# Sequence variants of a minibinder against a Sphingomonadales anti-sigma factor antagonist

The target was an anti-sigma factor antagonist from Sphingomonadales.

Target sequence: MTASGPDDDIALIDVDVDRLDAAAAPALKARLQARLDGSARKILLNLERVSFMDSTGLGVLVSLIKMLGKDGAIAVTGVQPPVRRLFELTRLDTVFRMASGIEEGKAALRG

Starting binder sequence: SGEIKRVLDRLVILTRQYLEAEKAGDHGRARRLSAELIRLSQEFIRLFLADPTTEGDTLFDDYVAKVMAL

Predicted complex (target, then binder):
């Protein structure tokens, strides 16, 4: 019937690759752009399948910040230990809202 | 932009110092460096959002590679 609640503008993106690298980056960027064109301003990225990420993959996530602008919000969940270390070393853990699961991620995006 | 590069270059330097402080068990220094790293990360985001070009994206990729090498 219609909008079902405060979560209607949250786009959940399941990143369905084992390796988020130069090979996977263009497709992810296209998916993100499509959701933003549909007016989503809050993005929850589920990285549970991603066991490896390099600078190109991280670059797509950072470019999402620019795509959303100052009015958007980004949370990530399912971050495996090697990828979490990359977020910590690059300080992206201070930029993205880190959540332990989908429900926590949605709650962080609501405020 | 030169501002983005300067902030990212500083982030690399401070990250190296932070890792050194952690290894040495110097928790006070590590805490102070972490606070500065947070502030500079926020400054990077501000500059990155203000930059309409792809230069910031390229500089960030280089920054990540440098940090991963530490």
């Amino acid at each position: 019937m219609t909008a079902s609640g405060p979560d209607d503008d949250i786009a959940l993106i399941d990143v369905d690759v084992d390796r988020l690298d130069a090979a996977a980056a263009p497709a992810l960027k296209a998916r993100l752009q499509a959701r933003l064109d549909g007016s989503a301003r809050k993005i929850l990225l589920n990285l549970e399948r991603v066991s490896f990420m390099d600078s190109t993959g991280l670059g797509v996530l950072v470019s999402l910040i620019k795509m959303l602008g100052k009015d958007g919000a980004i949370a990530v969940t399912g971050v495996q230990p090697p990828v979490r270390r990359l977020f910590e070393l690059t300080r992206l853990d201070t930029v993205f809202r880190m959540a332990s699961g989908i429900e926590e991620g949605k709650a962080a995006l609501r405020g | 932009s030169g501002e983005i590069k300067r902030v990212l270059d500083r982030l690399v330097i401070l990250t190296r110092q932070y890792l050194e402080a952690e290894k040495a068990g110097d928790h006070g220094r590590a805490r102070r460096l972490s606070a500065e790293l947070i502030r500079l990360s926020q400054e990077f985001i501000r500059l990155f959002l203000a930059d309409p070009t792809t230069e910031g994206d390229t500089l960030f990729d280089d920054y990540v590679a440098k940090v991963m090498a530490l």

All structures and binding effects described here were computed, and none was measured experimentally.

Candidate 1. Scoring Ser34Asp+Phe48Tyr suggested far better predicted binding, and this variant became the parent sequence. On binder helix 2, Ser34 had only grazed target Arg91, whereas Asp34 formed a salt bridge with it. Tyr48 kept the phenylalanine's packing against target Val62 and Lys66 and added a backbone hydrogen bond to that lysine, which lost its salt bridge to binder Asp57. Either edit could have supplied the gain.

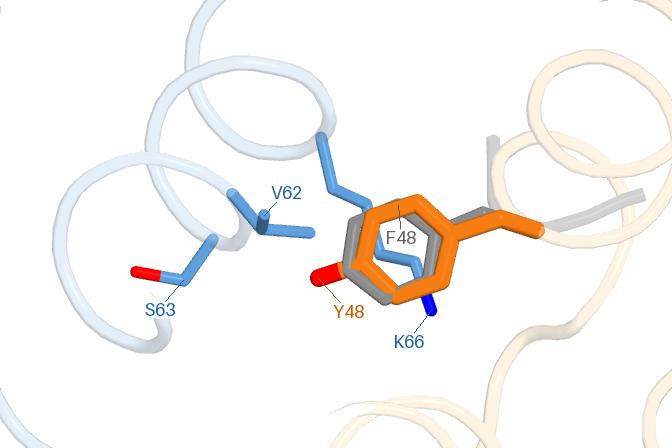
Phe48Tyr beside target Val62, Ser63 and Lys66, with the old side chain gray, the new one orange and target residues blue. Throughout, dashed lines are the polar contacts of just the one model drawn; the text follows the consensus of the predictions, so the two can differ.

Candidate 2. Grafting Leu19Phe+Phe60Ile onto the parent sequence greatly loosened its predicted grip, and the pair was discarded. Position 19, on helix 1, lay against target Leu89 with either side chain. On helix 3, Phe60 had reached target Val62 and Leu92, but Ile60 reached only the valine. Reduced hydrophobic coverage may have contributed, although its effect was not separated from that of the added bulk at position 19.

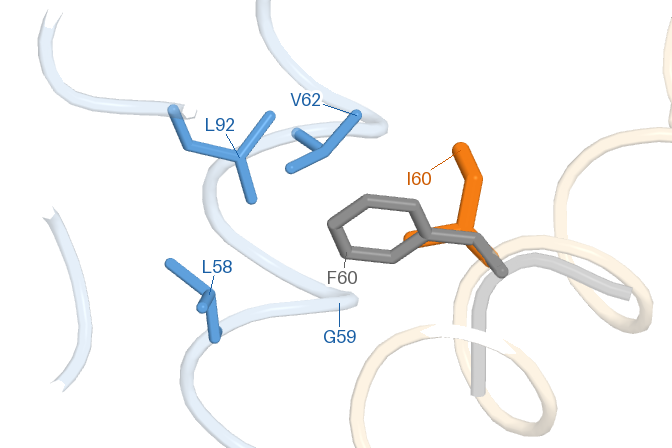
Phe60Ile with target Leu58, Gly59, Val62 and Leu92.

Candidate 3. For the Leu37Arg variant, binding was expected to be on par with that of the parent sequence, which was retained. Like the leucine, this helix 2 arginine rested against target Arg91, and it added hydrogen bonds to the backbone of target Glu88 and Leu89. Bringing two positive charges together may have offset those bonds, as may the loss of packing by binder Ser41 and Val64.

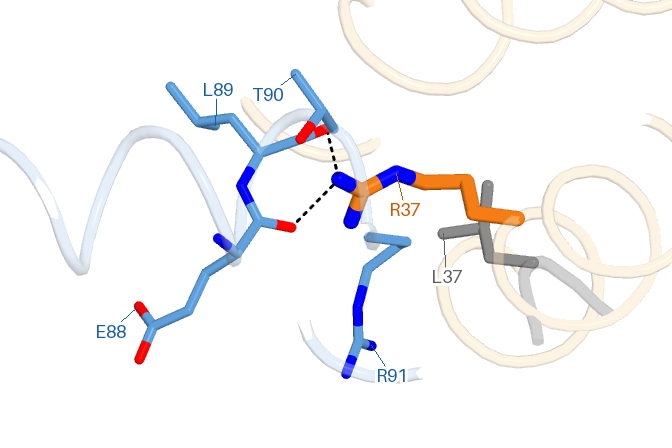
Leu37Arg beside target Glu88, Leu89, Thr90 and Arg91.

Candidate 4. Once Leu37Phe+Asp51Glu was introduced, the binder was predicted to bind far more loosely, and neither edit was kept. Previously, Leu37 had contacted target Arg91, and the backbone of loop residue Asp51 had hydrogen-bonded to target Lys66. The variant could not be placed reliably on the target, so no new contacts were available to explain the decline.

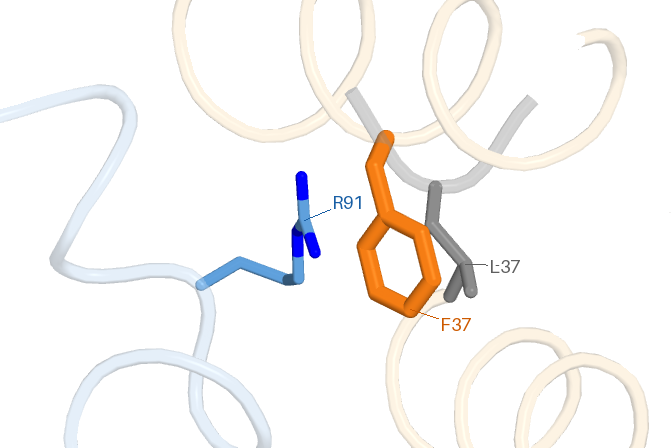
Leu37Phe shown with target Arg91.

Candidate 5. Following Leu37Ser+Tyr48Lys, modelled binding was weaker, and the parent sequence stood. The binder took up a different orientation: Ser37 left target Arg91 for the fringe of target Ser63 and Lys66, while Lys48 left target Val62 and Lys66 to hydrogen-bond with the backbone of target Leu89. Replacing two packing side chains with polar ones plausibly removed support for the original arrangement.

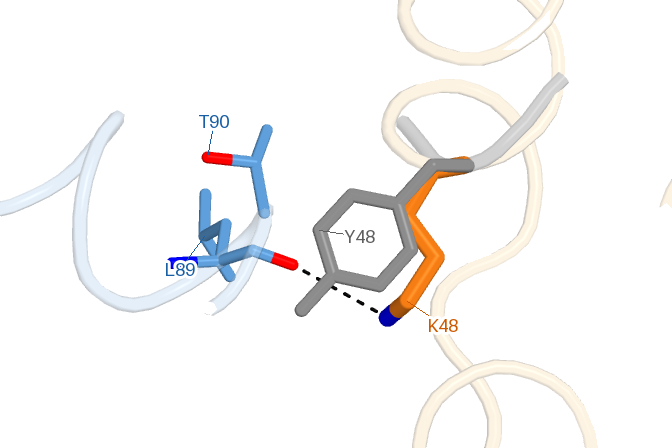
Tyr48Lys near target Leu89 and Thr90, with the old binder overlaid on the new pose.

Candidate 6. With Ser41Thr, the binder appeared to bind far more tightly in the model, and the edit was carried forward. On helix 2, Thr41 still packed against target Arg91 but lacked the serine's hydrogen bond to target Thr94. Binder Ile38 gained contact with that threonine, while binder Tyr63 and Val64 lost contacts with target Thr90. The extra methyl group may have improved the local fit, but the contacts did not clearly explain so large a gain.

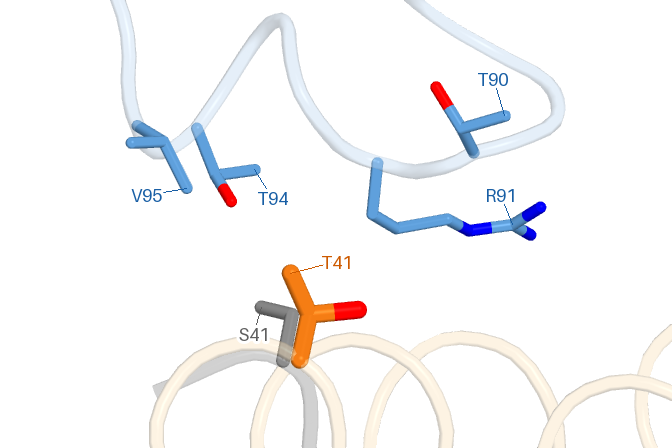
Ser41Thr with target Thr90, Arg91, Thr94 and Val95.

Candidate 7. Scoring Tyr48Glu pointed to poorer predicted binding, so the tyrosine stayed. Glu48 preserved the packing and backbone hydrogen bond with target Lys66 and added a salt bridge to it, but no longer touched target Val62. The charge pair apparently could not replace an aromatic ring covering that hydrophobic side chain.

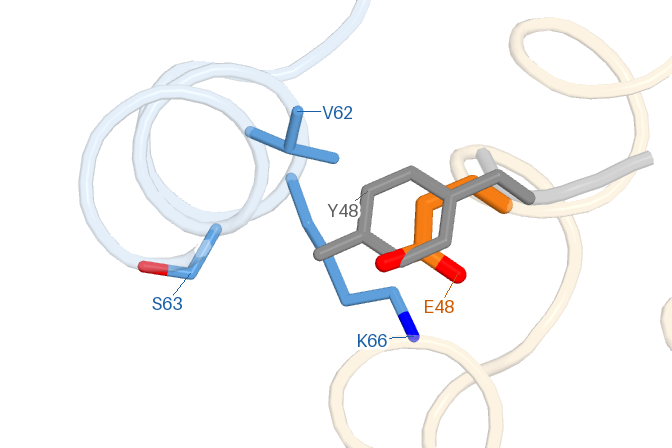
Tyr48Glu beside target Val62, Ser63 and Lys66.

Candidate 8. Grafting Ile38Gln+Asp51Trp onto the parent sequence sharply weakened its computed hold, and both edits were dropped. On helix 2, Gln38 kept the isoleucine's contact with target Thr94 and added a hydrogen bond, while Trp51 preserved the loop's backbone bond to target Lys66. These contacts did not explain the result. Losses elsewhere may have mattered, namely the salt bridge from binder Glu22 to target Arg85 and the packing of binder Met68 against target Asp54.

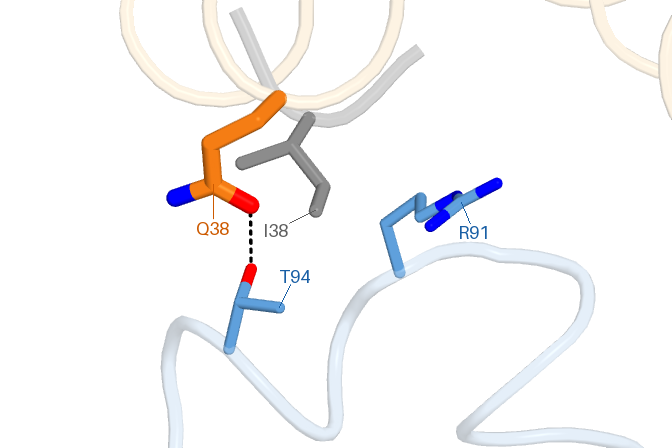
Ile38Gln with target Arg91 and Thr94.

Candidate 9. For the Phe44Pro+Tyr48Phe variant, expected binding was far weaker than that of the parent sequence, which remained in place. The binder shifted, and neither position held a stable contact, whereas Phe44 and Tyr48 had both met target Val62. Proline lacks the amide hydrogen needed within a helix, so distortion of helix 2 was a likely cause, although the edits were not tested separately.

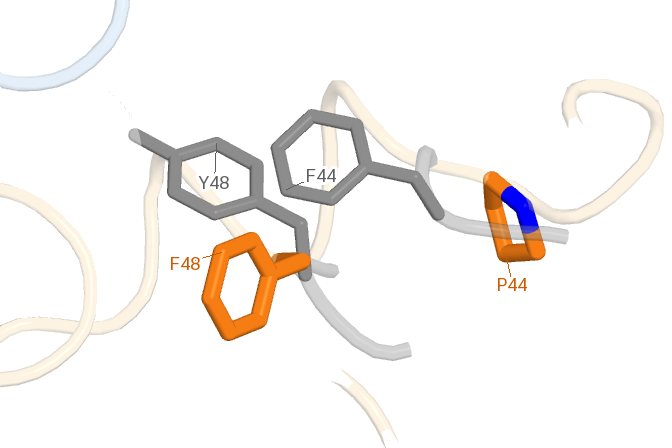
Phe44Pro+Tyr48Phe, with the old binder overlaid on the new pose and no target residue near enough to draw.

Candidate 10. Once Ile38Glu+Ala65Gln was in place, the binder was predicted to bind about as before, and the pair was not retained. Glu38 gave up the isoleucine's packing against target Thr94, while position 65, on helix 3, still only skimmed target Ser55. Binder Tyr63 and Val64 regained contacts with target Thr90, perhaps balancing the loss of that packing and of binder Glu22's salt bridge.

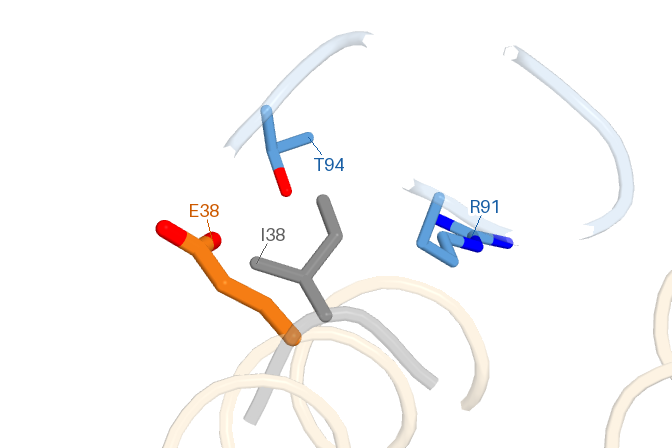
Ile38Glu shown with target Arg91 and Thr94.

Candidate 11. Following Val67Asn, computed binding was far weaker, and the valine was kept. On helix 3, Val67 had rested against target Leu89, whereas Asn67 hydrogen-bonded to that residue's backbone. Binder Phe60 also lost contact with target Leu58 and Gly59, and binder Ile38 with target Thr94. The new bond probably did not repay the lost hydrophobic packing and the cost of stripping water from an amide.

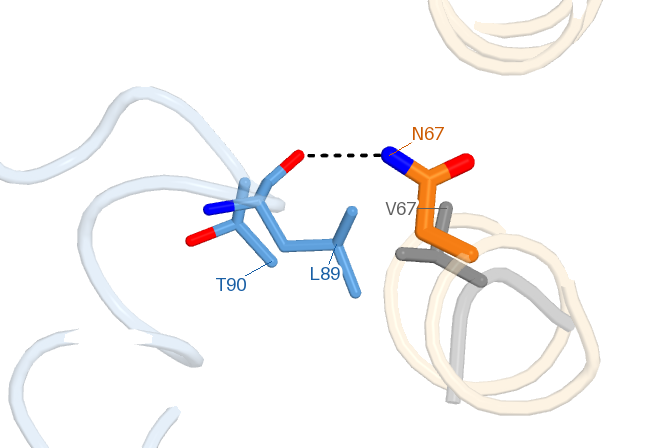
Val67Asn beside target Leu89 and Thr90.

Candidate 12. With Leu37Arg+Asp61Val, the modelled binder appeared to bind more tightly, and it became the parent sequence. Arg37 again lay against target Arg91 and bonded to the backbone of target Glu88 and Leu89. On helix 3, Val61 packed against target Ser55, which Asp61 had scarcely reached. Binder Gln42 also gained a hydrogen bond to target Thr94, and binder Ile45 a contact with target Ile65. The neutral result of Leu37Arg in candidate 3 hinted at a role for Val61, but that comparison predated Thr41 and could not assign credit.

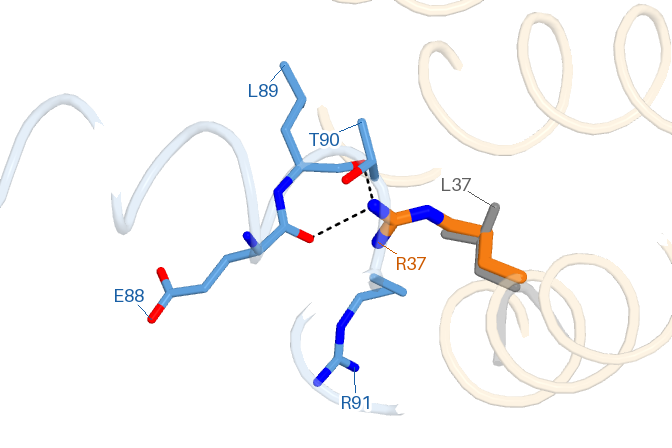
Leu37Arg with target Glu88, Leu89, Thr90 and Arg91.

Candidate 13. Scoring Ile45Phe+Phe60Val suggested essentially unchanged predicted binding, and the parent sequence was kept. On helix 2, Phe45 contacted target Ile65 and Val95, as the isoleucine had. Val60 held on to target Val62 but lost the ring's contacts with target Leu58, Gly59 and Leu92. A ring at position 60 therefore seemed dispensable here, possibly because the larger residue at position 45 compensated.

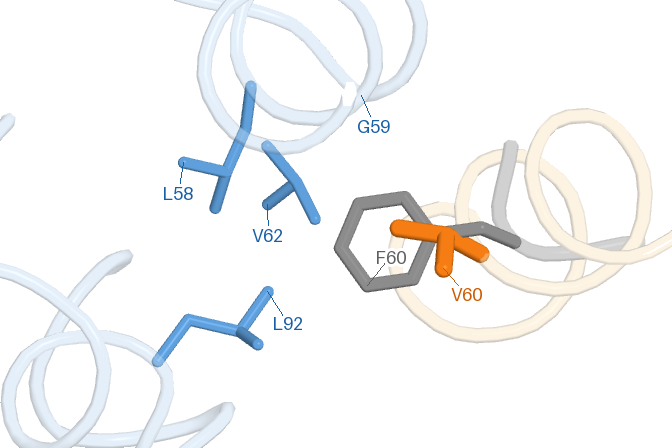
Phe60Val shown with target Leu58, Gly59, Val62 and Leu92.

Candidate 14. Grafting Gln42His onto the parent sequence left its predicted grip about the same, and the edit was not carried forward. On helix 2, His42 kept the glutamine's hydrogen bond to target Thr94, added a bond to that residue's backbone and touched target Val95. The added interactions brought no evident benefit, perhaps because they displaced comparable ones with water.

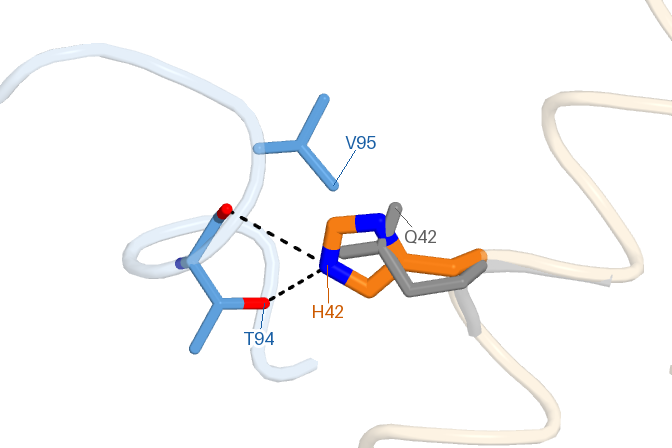
Gln42His beside target Thr94 and Val95.

Candidate 15. For the Ile38Ser+Val67Phe variant, binding was expected to be weaker than that of the parent sequence, and the pair was set aside. Ser38 traded packing against target Arg91 and Thr94 for a hydrogen bond to the arginine, while Phe67 met target Thr90 instead of Leu89. Since replacing Ile38 had been tolerated in candidate 10, the ring at position 67 seemed the likelier cause, though it was not isolated.

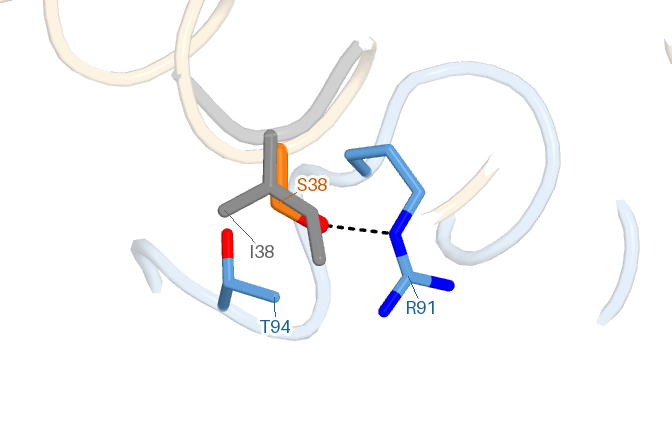
Ile38Ser with target Arg91 and Thr94.

Candidate 16. Once Leu49Ala+Val67Ile was introduced, computed binding remained much as before, and the parent sequence was unchanged. On helix 2, Leu49 had packed against target Ile65 and Gly69, whereas Ala49 only brushed the target. Ile67 preserved the valine's contact with target Leu89, consistent with that site accepting a similar branched aliphatic side chain.

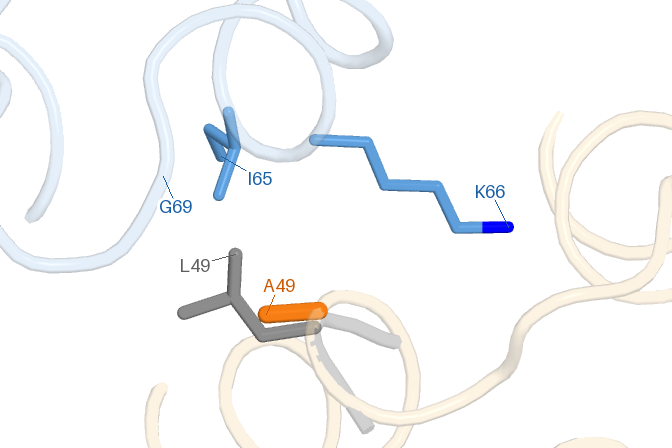
Leu49Ala near target Ile65, Lys66 and Gly69.

Candidate 17. Following Val61Thr+Val67Trp, the binder was predicted to bind far more weakly, and both valines were retained. Thr61, similar in shape to valine, stayed against target Ser55. Trp67 hardly reached target Leu89, and binder Met68 exchanged contact with target Ser55 for target Phe52. The indole was probably too large for the space that Val67 had occupied, although a cost from Thr61 could not be excluded.

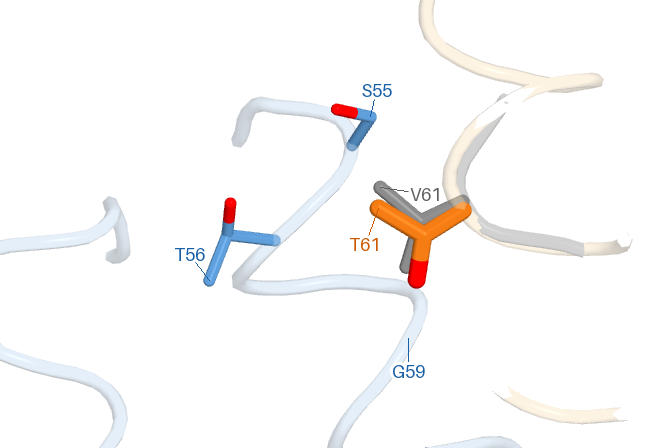
Val61Thr beside target Ser55, Thr56 and Gly59.

Candidate 18. With Val61Glu+Val67Tyr, the binder appeared to bind far less tightly in the model, and the pair was rejected. Both residues kept the valines' contacts and extended them, Glu61 to target Thr56 and Tyr67 to target Thr90, while binder Met68 changed partners as in candidate 17. Bulk at position 67, the return of a negative charge at position 61, or both may have outweighed the wider contact.

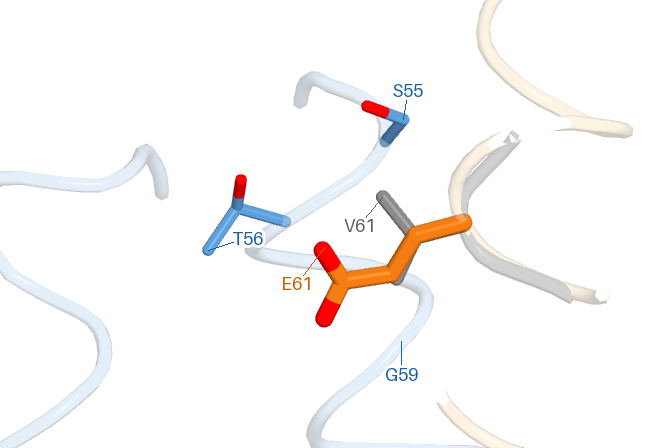
Val61Glu with target Ser55, Thr56 and Gly59.

Candidate 19. Scoring Ala65Tyr indicated little change in predicted binding, and the alanine was kept. Despite its size, Tyr65 made only the same glancing contact with target Ser55, suggesting that this position lay largely outside the interface.

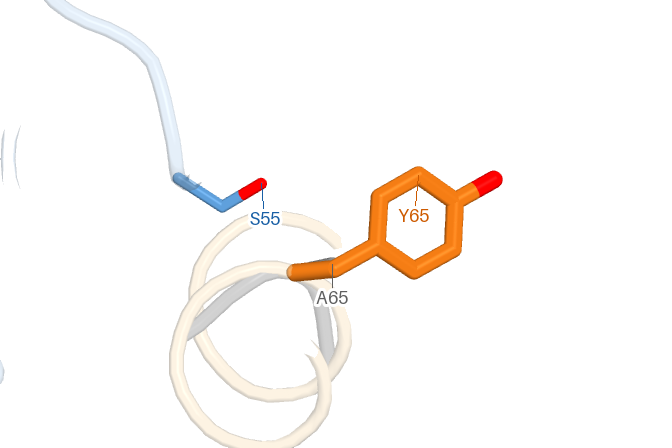
Ala65Tyr near target Ser55.

The best design overall was candidate 12, which carried Ser34Asp+Leu37Arg+Ser41Thr+Phe48Tyr+Asp61Val. It was predicted to bind far better than the starting sequence, and its interface was modelled with confidence.

Final binder sequence: SGEIKRVLDRLVILTRQYLEAEKAGDHGRARRLDAERIRLTQEFIRLYLADPTTEGDTLFVDYVAKVMAL

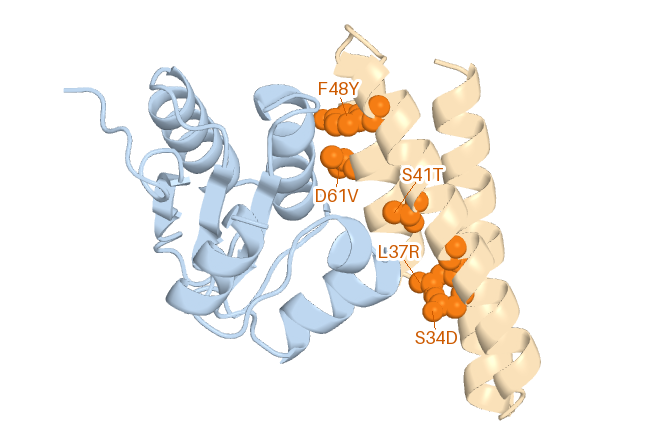
The final complex, with the target pale blue, the binder pale orange and side chains that differ from the start as orange spheres.

The predictions favored a largely hydrophobic face on binder helices 2 and 3, with polar contacts around target Arg91. Binder Phe44, Tyr48 and Phe60 gathered around target Val62, binder Ile45 covered target Ile65 and Val95, and binder Val61, Val64 and Met68 met target Ser55. Near target Arg91, the preferred binder combined an acidic residue at position 34, an arginine at 37 that reached the target backbone, and threonine at 41. Only that threonine was shown to help on its own, although it made no steady target contact in the final model.

The predictions also favored an aromatic side chain at binder position 48, tyrosine in the best design, and a compact aliphatic one, valine or isoleucine, at position 67 against target Leu89. They disfavored charged residues at 48, asparagine at 67 and, on the evidence of paired edits only, aromatic residues at 67, proline within helix 2 and replacement of loop residue Asp51. Binder positions 42, 49 and 65 tolerated the substitutions tried. Added hydrogen bonds or salt bridges were generally not favored when they came at the expense of hydrophobic packing.